User: The site on this target, described only as a non-cytoplasmic protein, mixes aromatic rings and methionines with charged groups and a strand's backbone. How can an antibody Fv cover the greasy parts while satisfying the polar ones?

Target: MNYRDFITDCISGGYNVHISVTEKRVHIISEMTSASYPKKEINLDELQAYVYYMNNFGSQITTEGL

Starting Fv: VH: QVQLKESGPGLVAPSQSLSITCTVSGFSLTDYAVHWVRQPPGKGLEWLGVITKNGLEVYNSALMSRVSISKDNSKSQVFLKMKSLQTDDTAMYYCARDDVDDGGELNALKYWGQGTSVTVSS VL: QAVVTQESALTTSPGETVTLTCRSSTGAITKGFLPNWVQEKPDHLFTGLIGGTSNRLPGVPARFSGSLIGDKAALTITGAQTEDEAIYFCALANPFMHVFGGGTKLTVL

Predicted structure:
Amino acid sequence: MNYRDFITDCISGGYNVHISVTEKRVHIISEMTSASYPKKEINLDELQAYVYYMNNFGSQITTEGL
Amino acid sequence: QVQLKESGPGLVAPSQSLSITCTVSGFSLTDYAVHWVRQPPGKGLEWLGVITKNGLEVYNSALMSRVSISKDNSKSQVFLKMKSLQTDDTAMYYCARDDVDDGGELNALKYWGQGTSVTVSS
Amino acid sequence: QAVVTQESALTTSPGETVTLTCRSSTGAITKGFLPNWVQEKPDHLFTGLIGGTSNRLPGVPARFSGSLIGDKAALTITGAQTEDEAIYFCALANPFMHVFGGGTKLTVL
């Protein structure tokens, strides 16, 4: 389980982000923010959390007034 | 005792670049995220970006092409760099510590530096 | 594109209870983006007051409290003091970003 599997899931899942990979870094661009991570130092849980928050920012997931 | 202190150039000519250093003490950059925020004269706060404890850099999309954040954990320093400055980049610039560790859900900027004034002028 | 809206100014008197409000243009505050409150005193002295909607940060006087009232976040000062005259910013935040409101200037006369 690595960042390449995560990227594949983002592409297949239709997440509203653009992912660009250079030799040394992963870049993720969303509507409100852009993020950059060194490939060798990726914390996958943090990267997944980032995409979760940014994919849902500005879209209301209403749970009946919560 | 937690402290943050910004050090910057004061005056910058238009089209030039800005470098500001945030020096921290009383905590480790491997334990806390540090945010950059600016305040133009007589205006509110604008969030510029964050570098997390793990080294993830996140930027405000309105500024992402001009802004770079990095850190040196061993020196307790966080760096803000901006390029292509214009007069509307004149502001007080702050670094602030993100206090998310207590329960993981605060996302509060508890401690701020004193700020450094940057004027972009011919 | 969330916009965080606050009252531009409020006036109160020493000993009064005053409530500052904060709302998102999207209409609701969710678990993913929680309100926090920051105080600015003269000469750019910034201090965090409240995080995670209602959690008073260490060293913040007990007269400050945070809550949700309907679709708004609220900062309540119970028994305002003259030293509470300041600008108060709300932000909606998660671990990766903050969206600041325009700030409320509180005058204590």

Advisor: The structures are modelled, so every effect on binding is a prediction rather than a measurement. Numbering is sequential along each chain, and binder residues carry VH or VL.

Initially, VH CDR-H2 pairs with a target strand and hydrogen-bonds to target Glu46, while VL CDR-L3 lies against the helical face bearing target Tyr50, Tyr53 and Phe57.

User: How does VH N54S with VL M97Q alter the interaction?

Advisor: The predicted interaction is greatly diminished. VH Asn54 originally hydrogen-bonds to target Glu46, and VL Met97 nestles among target Met32, Thr33, Met54 and Phe57. The mutant has no reliable pose, and this pair alone cannot apportion blame.

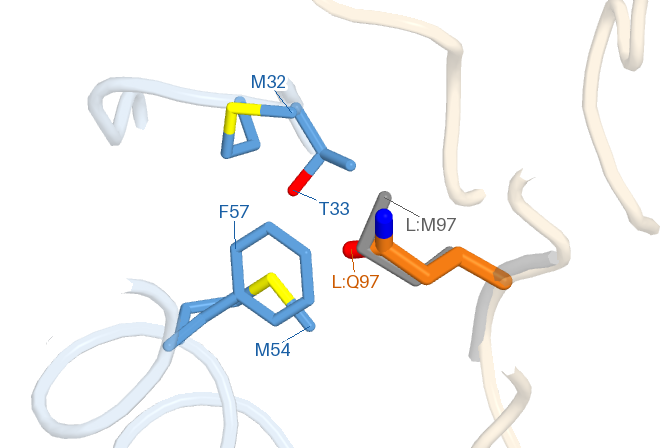
VL M97Q is overlaid on the earlier pose, with the old side chain gray, the new orange, and target Met32, Thr33, Met54 and Phe57 blue. Dashes in these pictures mark polar contacts in a single prediction; a bond that most other predictions lack is treated as absent in the text.

User: Does VH L56V with VL F96M bind more or less avidly than the incumbent, our best design so far?

Advisor: Less avidly, by prediction. VH Val56 keeps target Tyr37 but loses Glu46 and Tyr50. VL Phe96 lies against target Glu46, Ala49, Tyr50 and Tyr53, whereas its replacement meets target Phe6 in a shifted pose. The VH Thr52 hydrogen bond to target Glu46 also disappears.

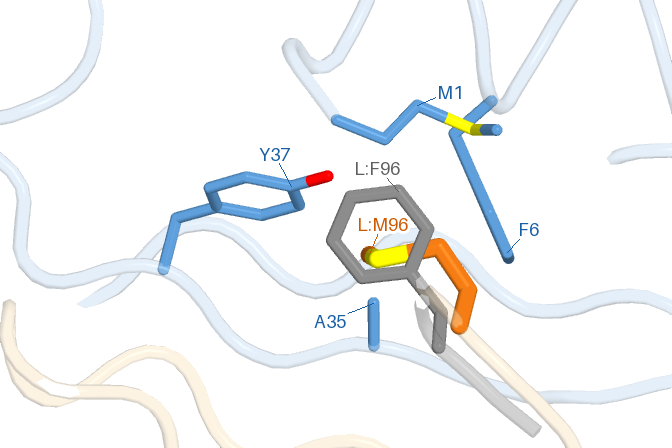
VL F96M appears near target Met1, Phe6, Ala35 and Tyr37, with the old binder overlaid on the new pose.

User: Is VL M97Q alone an improvement?

Advisor: No, a large predicted regression. Methionine's contacts with target Met32, Met54 and Phe57 give way to an uncertain pose. Glutamine is similar in length, so its polar amide probably suits this greasy patch poorly.

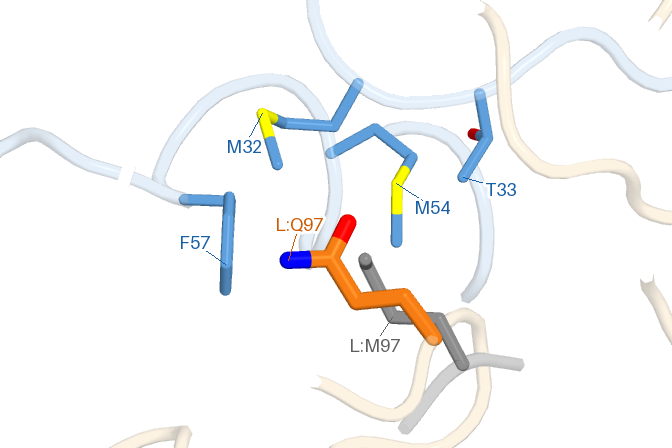
VL M97Q is overlaid on the earlier pose beside target Met32, Thr33, Met54 and Phe57.

User: What does VH N54S with VL F33L do to the interaction?

Advisor: It diminishes it in the model. VH Ser54 hydrogen-bonds to target Glu46 and Tyr37 but lacks asparagine's packing against target Asn43. VL Leu33, in CDR-L1, loses the ring's contact with target Phe57, and VL Met97 loses that partner too. Uncovering it may be the cost, though neither substitution is isolated.

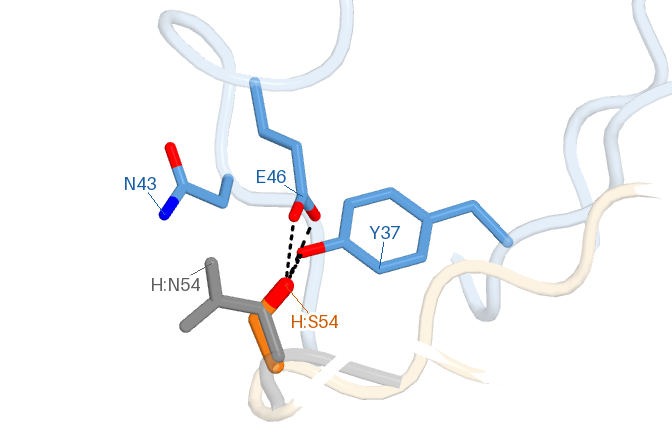
VH N54S is shown with target Tyr37, Asn43 and Glu46.

User: Does VL F33Y with VL N94T bind more or less avidly?

Advisor: Far less avidly, as computed. The original residues touch target Phe57 and Tyr53, respectively. An added hydroxyl or a branched threonine might disturb that packing, but without a dependable pose the cause stays open.

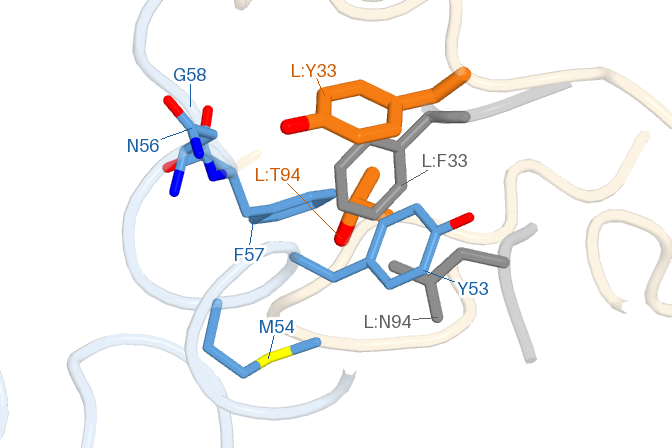
VL F33Y and N94T are overlaid on the earlier pose near target Tyr53, Met54 and Phe57.

User: Does VH L56N with VL I29L improve binding?

Advisor: No, predicted binding falls sharply. VH Leu56 rests against target Tyr37, Glu46 and Tyr50, while VL Ile29 has no stable partner on the target. The mutant cannot be placed confidently. A polar amide between the tyrosines is a plausible cause, although the VL substitution could also matter.

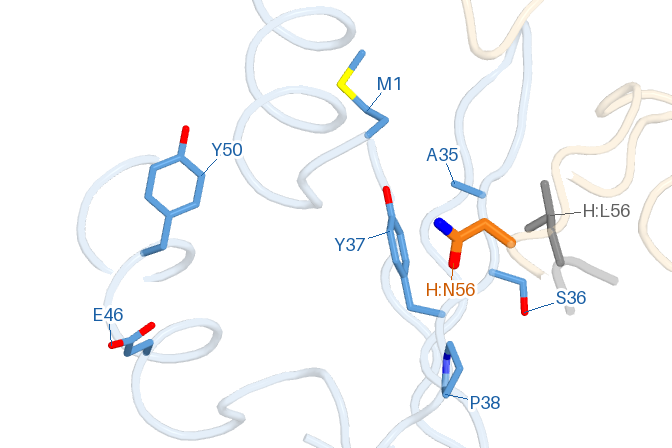
VH L56N is shown with target residues including Tyr37, Glu46 and Tyr50.

User: State how VH N54K with VL F96V alters the interaction.

Advisor: It is expected to be much diminished. Lysine might seem to suit target Glu46, but it replaces an amide already hydrogen-bonded there, and valine lacks the ring that covers target Tyr50 and Tyr53. No trustworthy pose emerges, and either loss could be responsible.

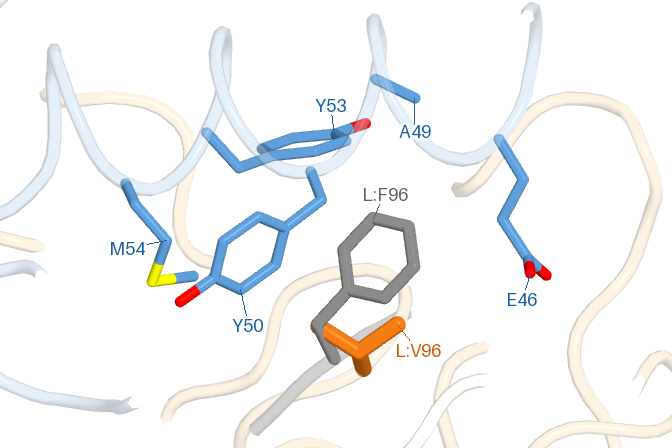
VL F96V is overlaid on the earlier pose beside target Glu46, Ala49, Tyr50 and Tyr53.

User: Is VH L56W more or less avid than the incumbent?

Advisor: Much less avid, by prediction, so the starting design remains the incumbent. Leucine fits against target Tyr37 and Tyr50, whereas the mutant finds no convincing pose. Tryptophan's fused rings may be too bulky there.

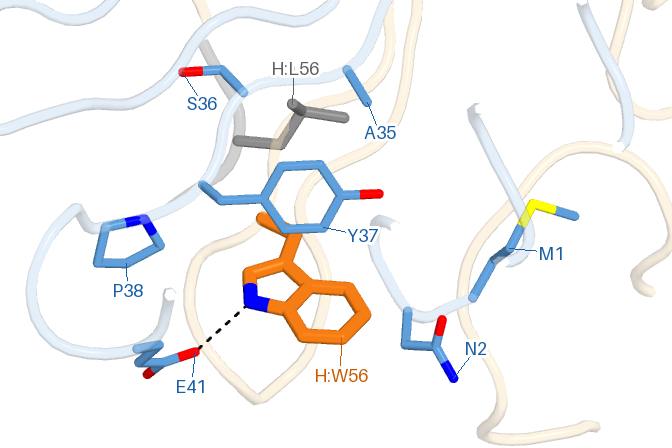
VH L56W is shown with target residues including Ala35, Ser36, Tyr37 and Pro38.

User: Is VH G103L with VL G27L an improvement?

Advisor: Yes, a predicted improvement, and both carry forward. Neither glycine holds a steady target contact. VL Leu27, in CDR-L1, now reaches target Phe57 as VL Met97 lets go of it, while VH Leu103, in CDR-H3, gains no partner. The new hydrophobic contact may help, but the credit cannot be divided.

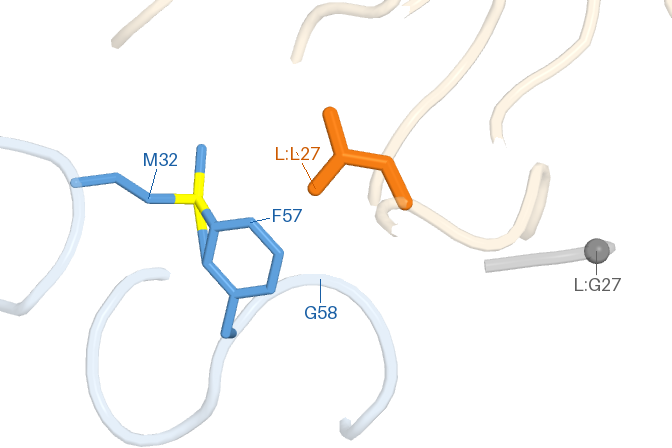
VL G27L appears near target Met32, Phe57 and Gly58, with the old binder overlaid on the new pose.

User: How does VL A93S alter the interaction?

Advisor: The modelled interaction is enhanced, making this the incumbent. Neither alanine nor serine at this CDR-L3 position consistently touches the target, so contacts do not explain the gain.

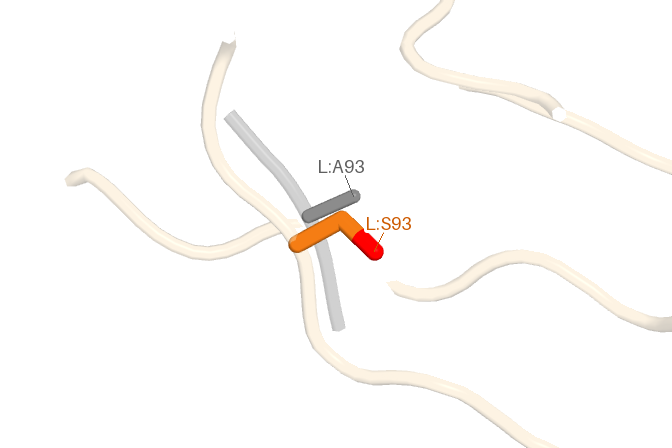
VL A93S is shown with no target residue close enough to draw.

User: Does VH G55F bind more or less avidly?

Advisor: More avidly, as predicted, and the substitution is kept. Glycine only grazes target Ser36, Tyr37 and Pro38, while phenylalanine settles against target Pro38 and Glu41. The ring probably buries proline's nonpolar surface and glutamate's hydrocarbon stem, extending the CDR-H2 footprint.

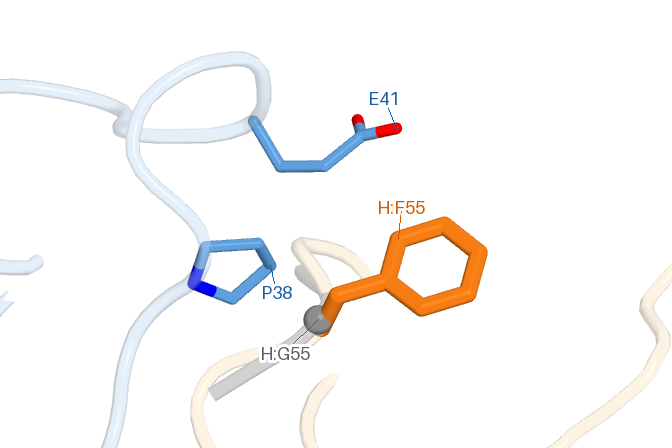
VH G55F is shown with target Pro38 and Glu41.

User: Does VL T26S improve binding?

Advisor: No, computed binding is about the same, and the incumbent stays. Neither residue makes a lasting target contact from this CDR-L1 position, so threonine's methyl seems dispensable.

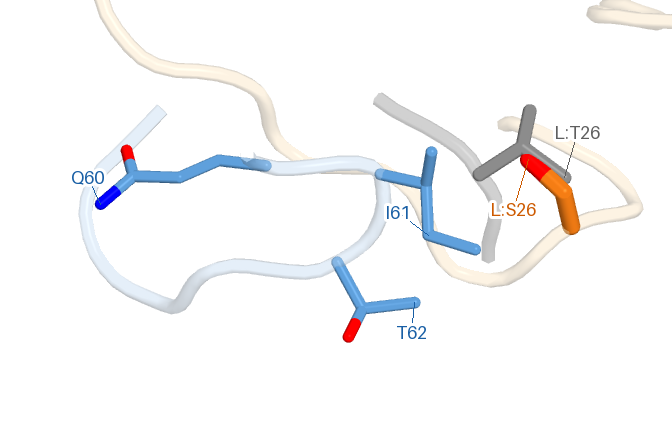
VL T26S is shown with target Gln60, Ile61 and Thr62.

User: State the effect of VL V99L.

Advisor: It leaves the predicted interaction essentially unaltered and is not kept. Valine has no steady target contact, while the longer leucine brushes target Met32, and VL Leu27 picks up target Ile61. These additions appear too marginal to matter.

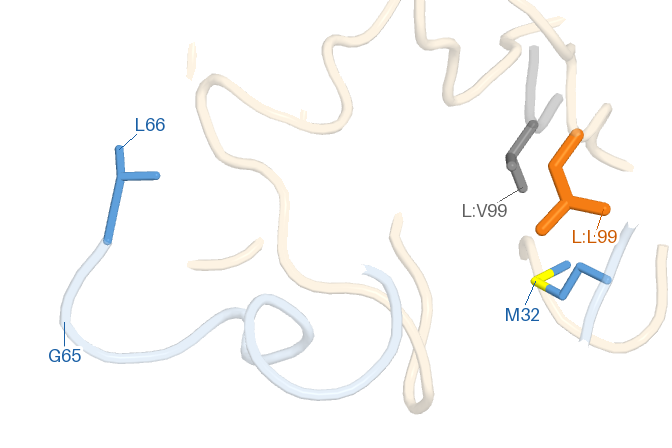
VL V99L is shown with target Met32, Gly65 and Leu66.

User: Is VH L56F more or less avid?

Advisor: About equally avid in the model, so leucine stays. Phenylalanine retains target Tyr37, Glu46 and Tyr50 and adds Ala35 and Ser36. Given the tryptophan result, this position seems to accommodate a single ring without rewarding the extra bulk.

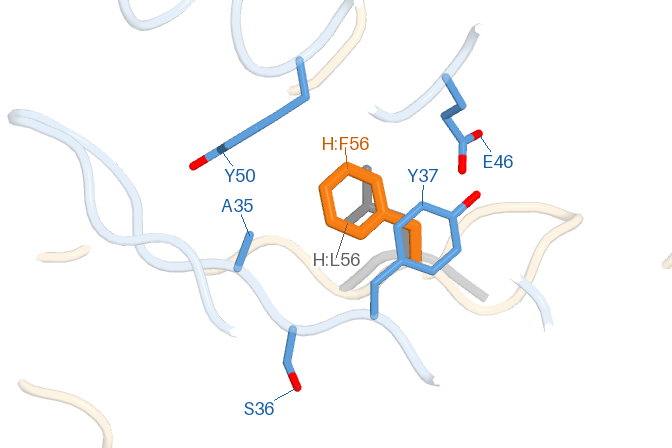
VH L56F is shown with target Ala35, Ser36, Tyr37, Glu46 and Tyr50.

User: Is VL N94S an improvement?

Advisor: No, expected binding is neither better nor worse, and asparagine stays. It leans on target Tyr53, whereas serine only skims target Tyr53 and Met54, suggesting that this packing contributes little.

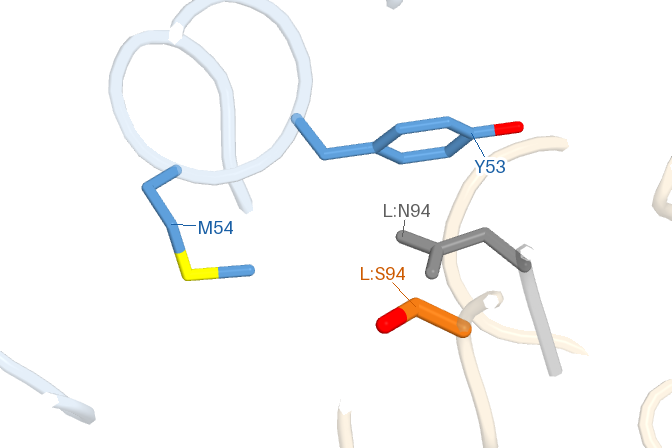
VL N94S is shown with target Tyr53 and Met54.

User: How does VH V58I alter the interaction?

Advisor: The predicted interaction is much the same, so the incumbent stands. Both branched side chains sit against target Thr33 and Tyr50, and the extra carbon finds no new partner.

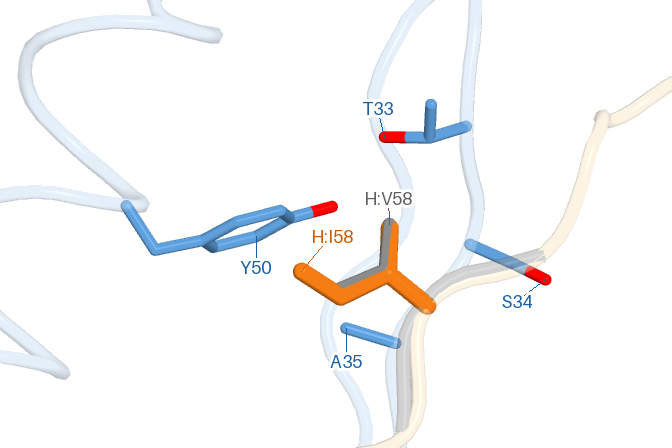
VH V58I is shown with target Thr33, Ser34, Ala35 and Tyr50.

User: Which design is best overall?

Advisor: The incumbent with VH G55F, VH G103L, VL G27L and VL A93S. It has a confidently modelled interface and is predicted to bind far better than the start.

Final Fv: VH: QVQLKESGPGLVAPSQSLSITCTVSGFSLTDYAVHWVRQPPGKGLEWLGVITKNFLEVYNSALMSRVSISKDNSKSQVFLKMKSLQTDDTAMYYCARDDVDDLGELNALKYWGQGTSVTVSS VL: QAVVTQESALTTSPGETVTLTCRSSTLAITKGFLPNWVQEKPDHLFTGLIGGTSNRLPGVPARFSGSLIGDKAALTITGAQTEDEAIYFCALSNPFMHVFGGGTKLTVL

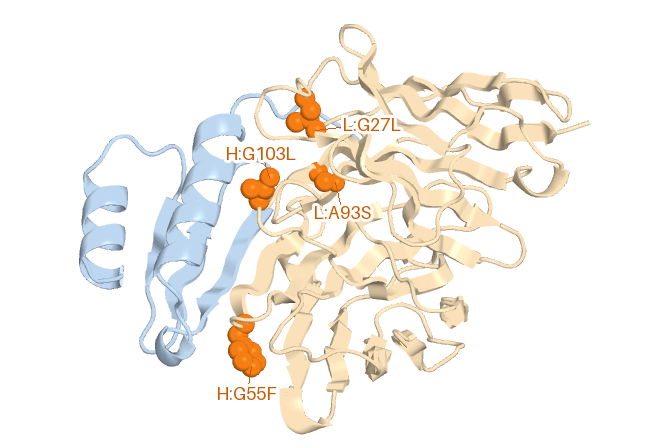
The final complex shows the target in pale blue and the binder in pale orange, with substituted side chains as orange spheres.

User: What does this target want from a binder?

Advisor: The predictions favor polar anchors flanked by hydrophobic packing. VH Thr52 and Asn54 hydrogen-bond to target Glu46, and VH Glu57 forms a salt bridge with target Arg25. The backbones of VH Glu57, Tyr59 and Ser61 pair with target Ser36, Ser34 and Met32.

Around these, the models favor aromatic rings: VH Phe55 on target Pro38, VL Phe96 on target Tyr50 and Tyr53, and VL Phe33 on target Met32 and Phe57, though the VL rings are only tested in paired substitutions. They also favor methionine at VL 97, leucine or phenylalanine at VH 56, and valine or isoleucine at VH 58. VL Ser93 and the pair VL Leu27 and VH Leu103 are worth retaining, although none holds a steady target contact in the final model.

The predictions argue most directly against glutamine at VL 97 and tryptophan at VH 56, and more tentatively against shrinking the VL rings or making VH 56 small or polar.